Designing a nanobody against a DUF2141 protein

The target is a DUF2141 domain-containing protein from Luminiphilus syltensis, or possibly one domain of it: MANAALSEVEYAIEVNVTGAEPENGQMLISLFNASEDFLVTPLVQTIVPVDEQGNVSSSLGSHPPGYYAIAVVYDINKNGELDTGWFGIPKEEIGVSNNAKGRFGPSKWNDARFLLTDAPVKMEIQLAKAVP

The starting nanobody, numbered sequentially like the target and not by an antibody scheme, is: QVQLQESGGGLVQPGGSLRLSCAASGSTSTPNRMGWYRQVPGKERELVATITKGGTTYFADSARGRFTISRGNAKNTVYLQMNNLKPEDTAVYYCWSWVIFSLSGQTWGQGTQVTVSS

Predicted complex (target, then binder):
Amino acid sequence: MANAALSEVEYAIEVNVTGAEPENGQMLISLFNASEDFLVTPLVQTIVPVDEQGNVSSSLGSHPPGYYAIAVVYDINKNGELDTGWFGIPKEEIGVSNNAKGRFGPSKWNDARFLLTDAPVKMEIQLAKAVP
Amino acid sequence: QVQLQESGGGLVQPGGSLRLSCAASGSTSTPNRMGWYRQVPGKERELVATITKGGTTYFADSARGRFTISRGNAKNTVYLQMNNLKPEDTAVYYCWSWVIFSLSGQTWGQGTQVTVSS
Repeated sequence: MANAALSEVEYAIEVNVTGAEPENGQMLISLFNASEDFLVTPLVQTIVPVDEQGNVSSSLGSHPPGYYAIAVVYDINKNGELDTGWFGIPKEEIGVSNNAKGRFGPSKWNDARFLLTDAPVKMEIQLAKAVP
Repeated sequence: QVQLQESGGGLVQPGGSLRLSCAASGSTSTPNRMGWYRQVPGKERELVATITKGGTTYFADSARGRFTISRGNAKNTVYLQMNNLKPEDTAVYYCWSWVIFSLSGQTWGQGTQVTVSS
């Protein structure tokens, strides 16, 4: 019998964000792996400038199988000071995986989560402030 | 404002073990996520492990299977048990916490040196 130390198999998580103003501001992209920390304390966070089409693409690294969620905040003035959650940030500046924005409150983990199992995942997130 | 104090670093032989501790102090509530990063001179800090208030853990590939992480929420402490240490684990280990939900909400300790050599 093979006596192998198990290598942790990891799969890439990538995100595309659309709907920002072209060449204006930056996108704060956060990856979460726990319900209690969703929209509070990310596992991974990165900042990516908005491109000439009003889009951002980013890798969030490779991770073991499990549930994850992505939230993005469009930081137009690049000041980096943001509250998390449903108040203090206009909903049109927030995007979540599965486009699971809450109507009258913060997005919920169960609606935003996706399962990473045996292949890379690419999440598409549309901001409500699409270009006119 | 939260302050983080690490302890438990030191010199250890390859294959040995160390336990790092970190205590959070200040006027804030229990941190939502605590953990450890490490840095080799000339390189960026890299994630080692995190643990949420509810006990959900995450480990970087380099730590998975060899390290464990735990926390004491009542005293705002986090522990990293490092087993089967290798020379490539030599680094400054930083306690890390995210206590407030903003881009500036991360708090870092001053670091503790871990050296793995014969």

All structures and binding effects here are model predictions, so experiments might show something different.

Does T52→K + F101→Q + S104→A impair the nanobody's binding? No, it improves predicted binding, and this variant becomes the parent sequence. In CDR2, T52 hydrogen-bonds to the target's E36, whereas lysine forms salt bridges with both E36 and D37, a plausible gain on this acidic helix. In CDR3, Q101 gives up phenylalanine's packing on target V40, and A104 only grazes target L28 and Q45. No swap can be credited alone.

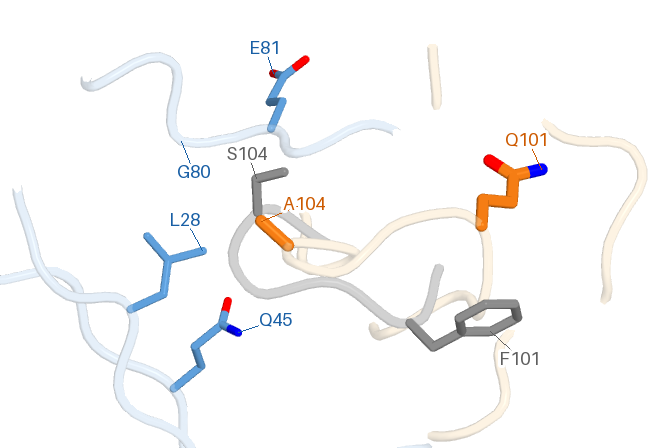
F101→Q and S104→A near target L28, Q45, G80 and E81, with the old binder overlaid on the new pose, old side chains gray, new ones orange and target residues blue. These views use one predicted model apiece and draw its polar contacts as dashes; a bond that most other predictions lack is treated as absent in the text.

Is the effect of W98→Y on affinity positive, negative, or null? Strongly positive in the prediction, so the swap joins the parent sequence. In CDR3, tryptophan packs against target T41, P42 and Q45 and hydrogen-bonds to the V40 backbone. Tyrosine keeps only T41 and P42, while the binder's Q106 now rests against Q45. The smaller ring may let the loop settle better, though the contacts alone do not explain so large a gain.

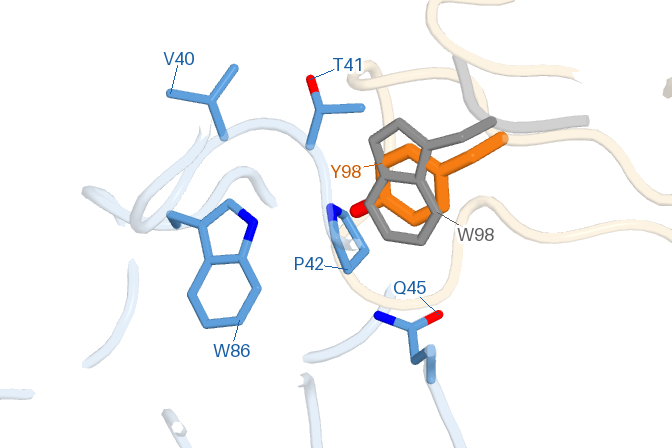
W98→Y beside target V40, T41, P42, Q45 and W86.

Does R33→A + Y98→E + I100→M disrupt association with the target? Yes, predicted association is severely disrupted, with no reliable bound structure, and the parent sequence stays. In CDR1, R33 forms a salt bridge with target D37, hydrogen-bonds to the P42 backbone and lies against L43. Alanine is too short for these jobs. Glutamate also puts a charge where Y98 covers target P42, and methionine alters the I100 contact with target V40.

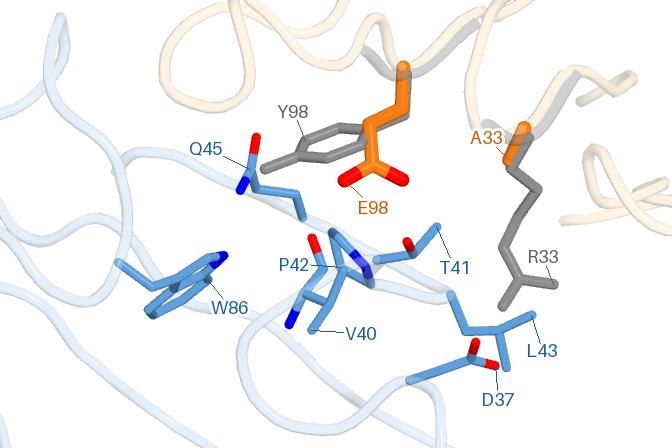
Y98→E and R33→A overlaid on the parent's pose, near target D37, T41, P42 and L43.

Say whether K52→R + L103→R raises binding. It doesn't; it lowers predicted binding, and both swaps are dropped. R52 preserves the salt bridges to target E36 and D37. In CDR3, L103 nestles among target L82, T84, G85, W86 and I89, and arginine reaches further, adding hydrogen bonds to E81, T84 and G85. The extra contacts do not explain the decline, although burying a charge among greasy side chains may cost more than they repay.

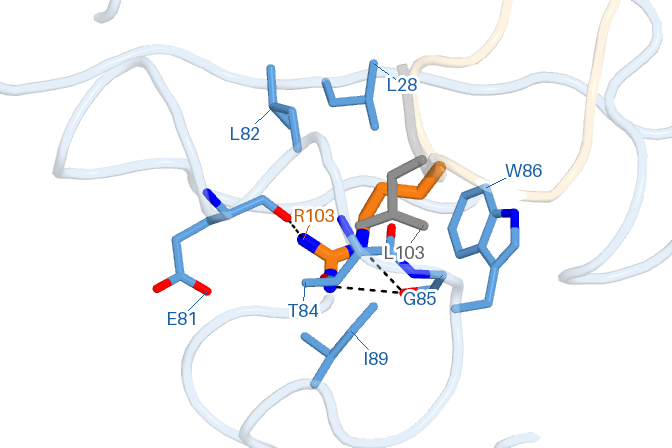
L103→R among target L28, E81, L82, T84, G85, W86 and I89.

Does L103→Y + Q106→K impair binding? Yes, predicted binding is badly impaired, no trustworthy complex emerges, and the parent sequence is kept. Besides packing its side chain, L103 makes backbone hydrogen bonds to target Q45 and L82, which a bulky ring might strain. Lysine replaces the CDR3 glutamine that rests on target Q45 and bonds to its backbone. Either swap could be responsible.

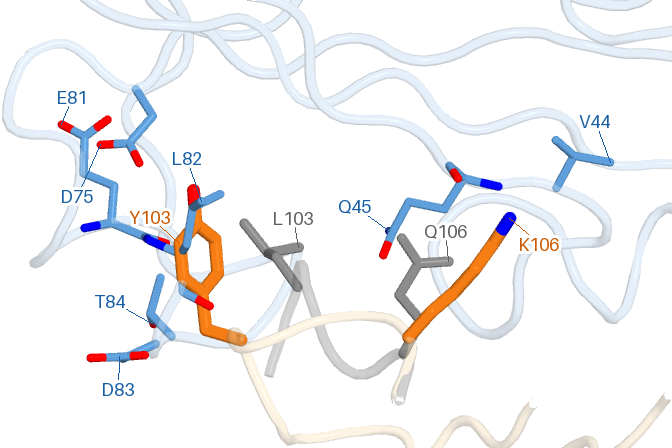
L103→Y and Q106→K overlaid on the parent's pose, near target Q45, E81, L82 and D83.

Is the effect of Y58→G + Y98→F + I100→M on affinity positive, negative, or null? Strongly negative in the model, which cannot place this variant with confidence, so it is discarded. In CDR2, Y58 packs against target L43 and P64 and hydrogen-bonds to H63, and glycine removes that whole side chain. The CDR3 swaps are milder, taking a hydroxyl from Y98 and reshaping the contact with target V40, but their share is unknown.

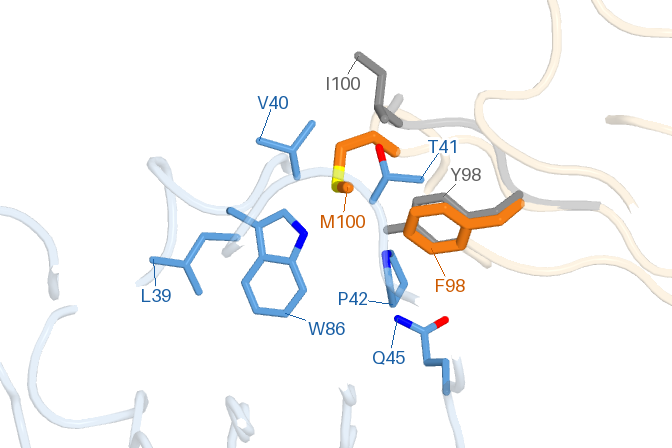
Y98→F and I100→M overlaid on the parent's pose, near target V40, T41 and P42.

Does Y58→V + F59→Y + L103→F disrupt association? Yes, predicted association suffers greatly, leaving no dependable pose, and the parent sequence stands. Valine lacks the reach and hydroxyl that Y58 offers target H63, while phenylalanine may crowd leucine's place beside target L82. The binder's F59, in CDR2, only brushes target E10, making it a less likely cause.

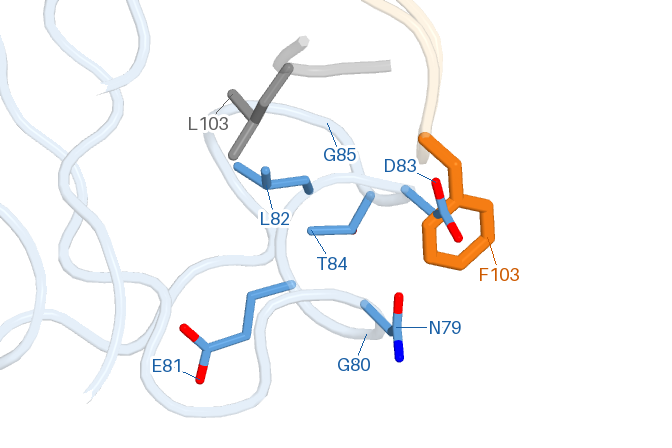
L103→F overlaid on the parent's pose, near target E81, L82, D83, T84 and G85.

Say whether Q106→E raises binding. It doesn't; predicted binding falls sharply, the bound arrangement becomes uncertain, and glutamine stays. The two side chains have almost the same shape, but glutamate is charged and cannot donate a hydrogen bond. This lone swap suggests that the neutral amide matters where Q106 meets the backbone of target Q45, on a strand.

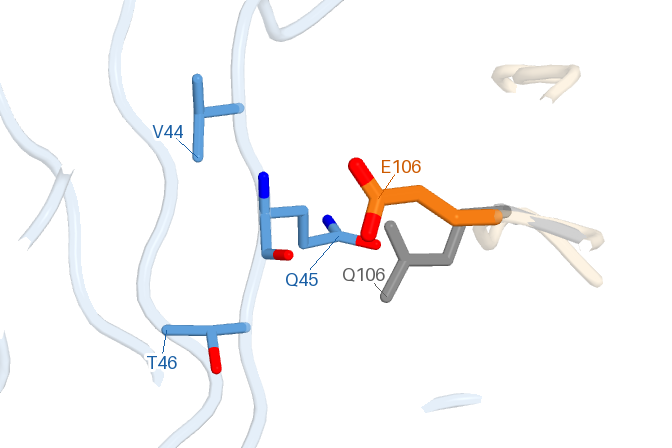
Q106→E overlaid on the parent's pose, beside target V44, Q45 and T46.

Does R33→W impair binding? Yes, modelled binding is heavily impaired, with no convincing complex, and arginine is retained. Tryptophan is large but cannot form the salt bridge to target D37, and its rigid ring is unlikely to reproduce the bond to the P42 backbone. The site seems to need arginine's charge and shape more than mere bulk.

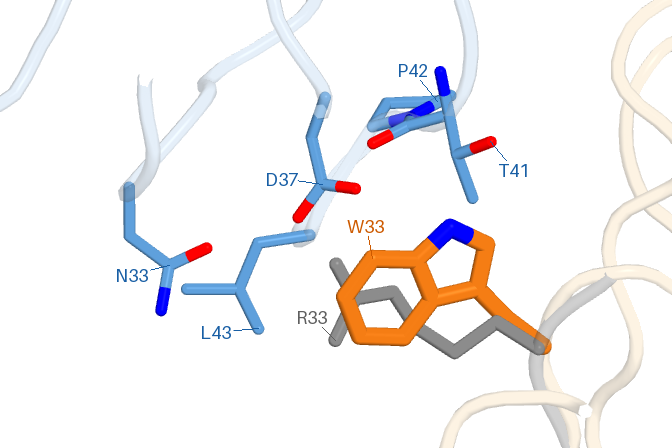
R33→W overlaid on the parent's pose, near target N33, D37, T41, P42 and L43.

Is the effect of Y98→V + Q106→L on affinity positive, negative, or null? Markedly negative as computed; no reliable pose is found and neither swap is kept. Valine offers much less surface than tyrosine to target T41 and P42. Leucine could still touch target Q45, but its side chain cannot replace glutamine's hydrogen bond.

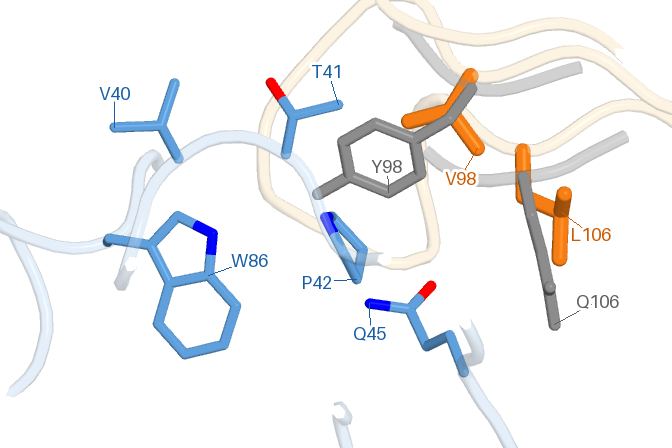
Y98→V and Q106→L overlaid on the parent's pose, near target T41, P42 and Q45.

Does Y98→K + I100→V + A104→I disrupt association? Yes, association is predicted to be far weaker, its geometry is unresolved, and the parent sequence remains. Lysine trades the ring on target T41 and P42 for a flexible, charged chain. Valine shortens the reach to target V40, and isoleucine adds bulk where the parent's A104 already meets target L82. Any of these CDR3 changes could contribute.

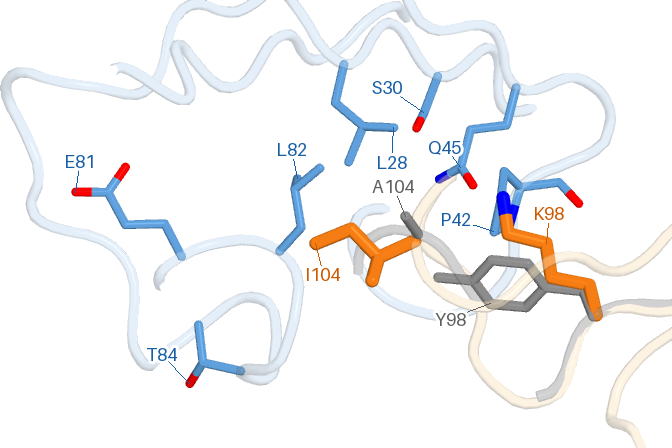
Y98→K and A104→I overlaid on the parent's pose, near target L28, P42, Q45 and L82.

Say whether Y58→L raises binding. It doesn't; it greatly lowers predicted binding, gives no credible pose, and is set aside. Leucine is greasy enough for target L43 and P64, but has neither a flat ring nor a hydroxyl for H63. With no other swap involved, this suggests that hydrophobicity alone is insufficient here.

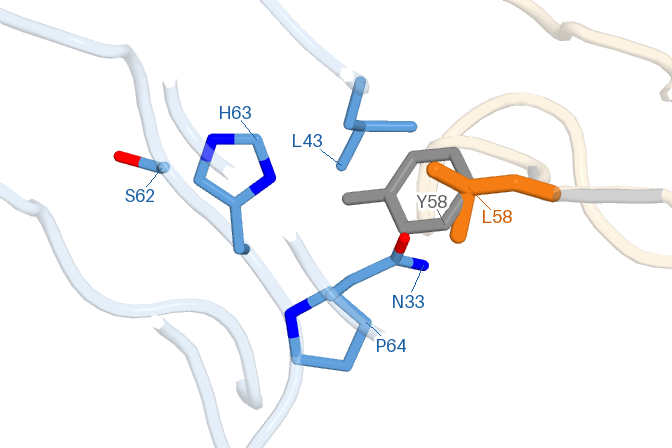
Y58→L overlaid on the parent's pose, near target L43, H63 and P64.

Does R33→G + Y58→W + L103→Y impair binding? Yes, the predicted loss is large, the binder's placement is uncertain, and the parent sequence carries on. Glycine removes the salt bridge to target D37, tryptophan lacks tyrosine's hydroxyl for target H63, and Y103 enlarges the side chain beside target L82. With three contact points changed together, the variant says little about each.

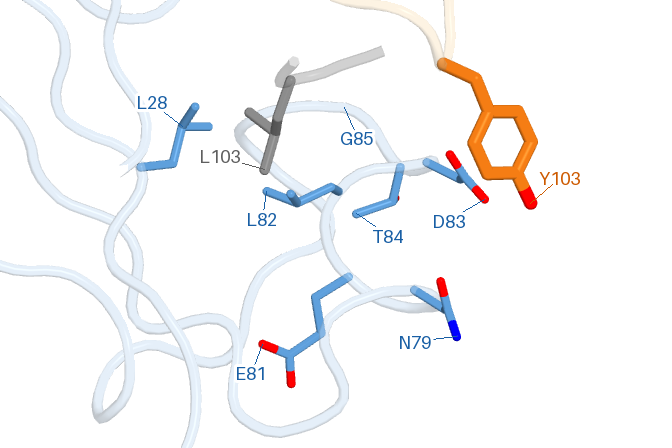
L103→Y overlaid on the parent's pose, near target L28, E81, L82 and T84.

Is the effect of S29→F + N32→S on affinity positive, negative, or null? Positive in the prediction, and both CDR1 swaps enter the parent sequence. N32 only skims target T41, whereas serine packs against it and forms a hydrogen bond, and the binder's R33 now touches T41 too. The shorter side chain may allow a closer approach. Position 29 makes no lasting target contact before or after, but an indirect contribution cannot be excluded.

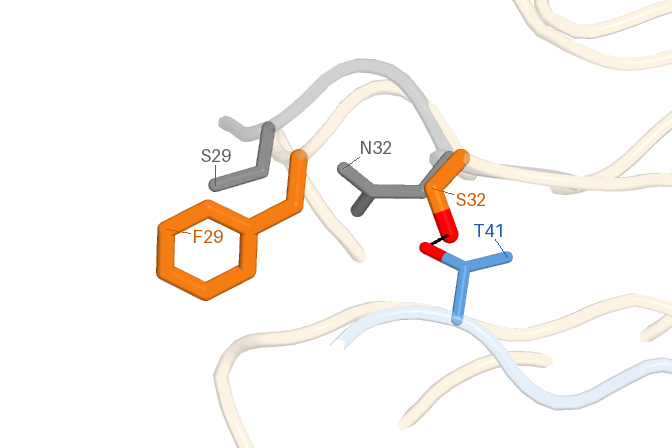
N32→S and S29→F, shown with target T41.

Does S32→T + R33→K + S102→T disrupt association? Yes, modelled association is severely weakened, with no dependable complex, and the swaps are rejected. Lysine keeps the charge but lacks the branched tip of R33, which here engages target N33, D37 and the P42 backbone. Threonine's extra methyl may crowd target T41 at binder position 32, while S102 in CDR3 hardly meets target L82 and D83. Even conservative swaps can be costly together.

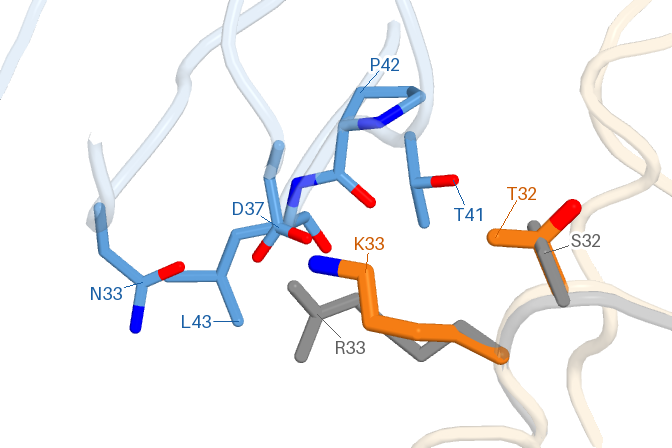
R33→K and S32→T overlaid on the parent's pose, near target N33, D37, T41 and P42.

Say whether S32→T + T50→K + L103→Y raises binding. It doesn't; predicted binding drops steeply, no pose is convincing, and the parent sequence holds. In CDR2, T50 just grazes target L43, so lysine brings a long, charged chain near a greasy residue. The other swaps enlarge side chains already fitted against target T41 and L82. Every variant carrying Y103 fares badly, but none tests it alone.

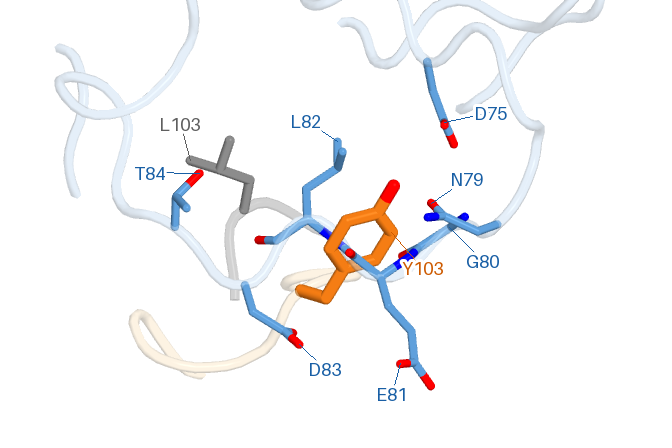
L103→Y overlaid on the parent's pose, near target E81, L82, D83 and T84.

Does P31→I + S102→Y impair binding? Yes, predicted binding is impaired, and neither swap is carried forward. Position 31 in CDR1 has no stable target contact with either residue, and Y102 touches target L82 and D83 as lightly as serine does. Meanwhile the binder's I100 loses its packing on target V40, perhaps because the swaps shift the loops.

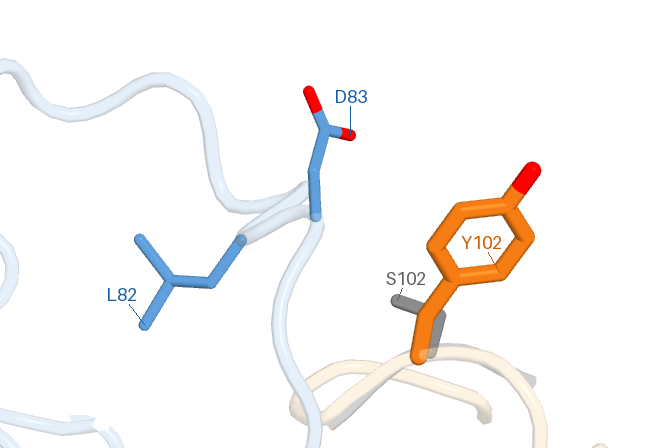
S102→Y beside target L82 and D83.

The best design overall carries S29→F + N32→S + T52→K + W98→Y + F101→Q + S104→A, and is predicted to bind far better than the start, with a confidently modelled interface: QVQLQESGGGLVQPGGSLRLSCAASGSTFTPSRMGWYRQVPGKERELVATIKKGGTTYFADSARGRFTISRGNAKNTVYLQMNNLKPEDTAVYYCWSYVIQSLAGQTWGQGTQVTVSS

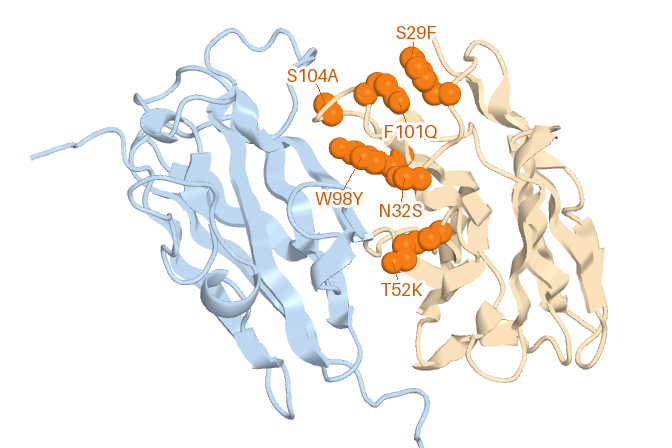
The whole final complex, with the target pale blue, the binder pale orange and side chains that differ from the start as orange spheres.

For this target, the predictions favor positive charge facing its acidic E36 and D37, supplied by the binder's R33 and K52. Along the target's V40 to P42 loop, they favor a small hydrogen-bonding serine at binder position 32, tyrosine over tryptophan at 98, and isoleucine at 100. The binder's Y58 offers a ring and hydroxyl to target L43, H63 and P64, and Q106 offers a neutral amide to target Q45. Binder L103 suits the hydrophobic patch of target L82, W86 and I89, with a small A104 beside it.

The clearest things to avoid are the swaps predicted to be damaging on their own: R33→W, Y58→L and Q106→E. Aromatic or charged residues at binder position 103, and non-aromatic ones at 98, also look unfavorable, though that evidence comes only from combined swaps.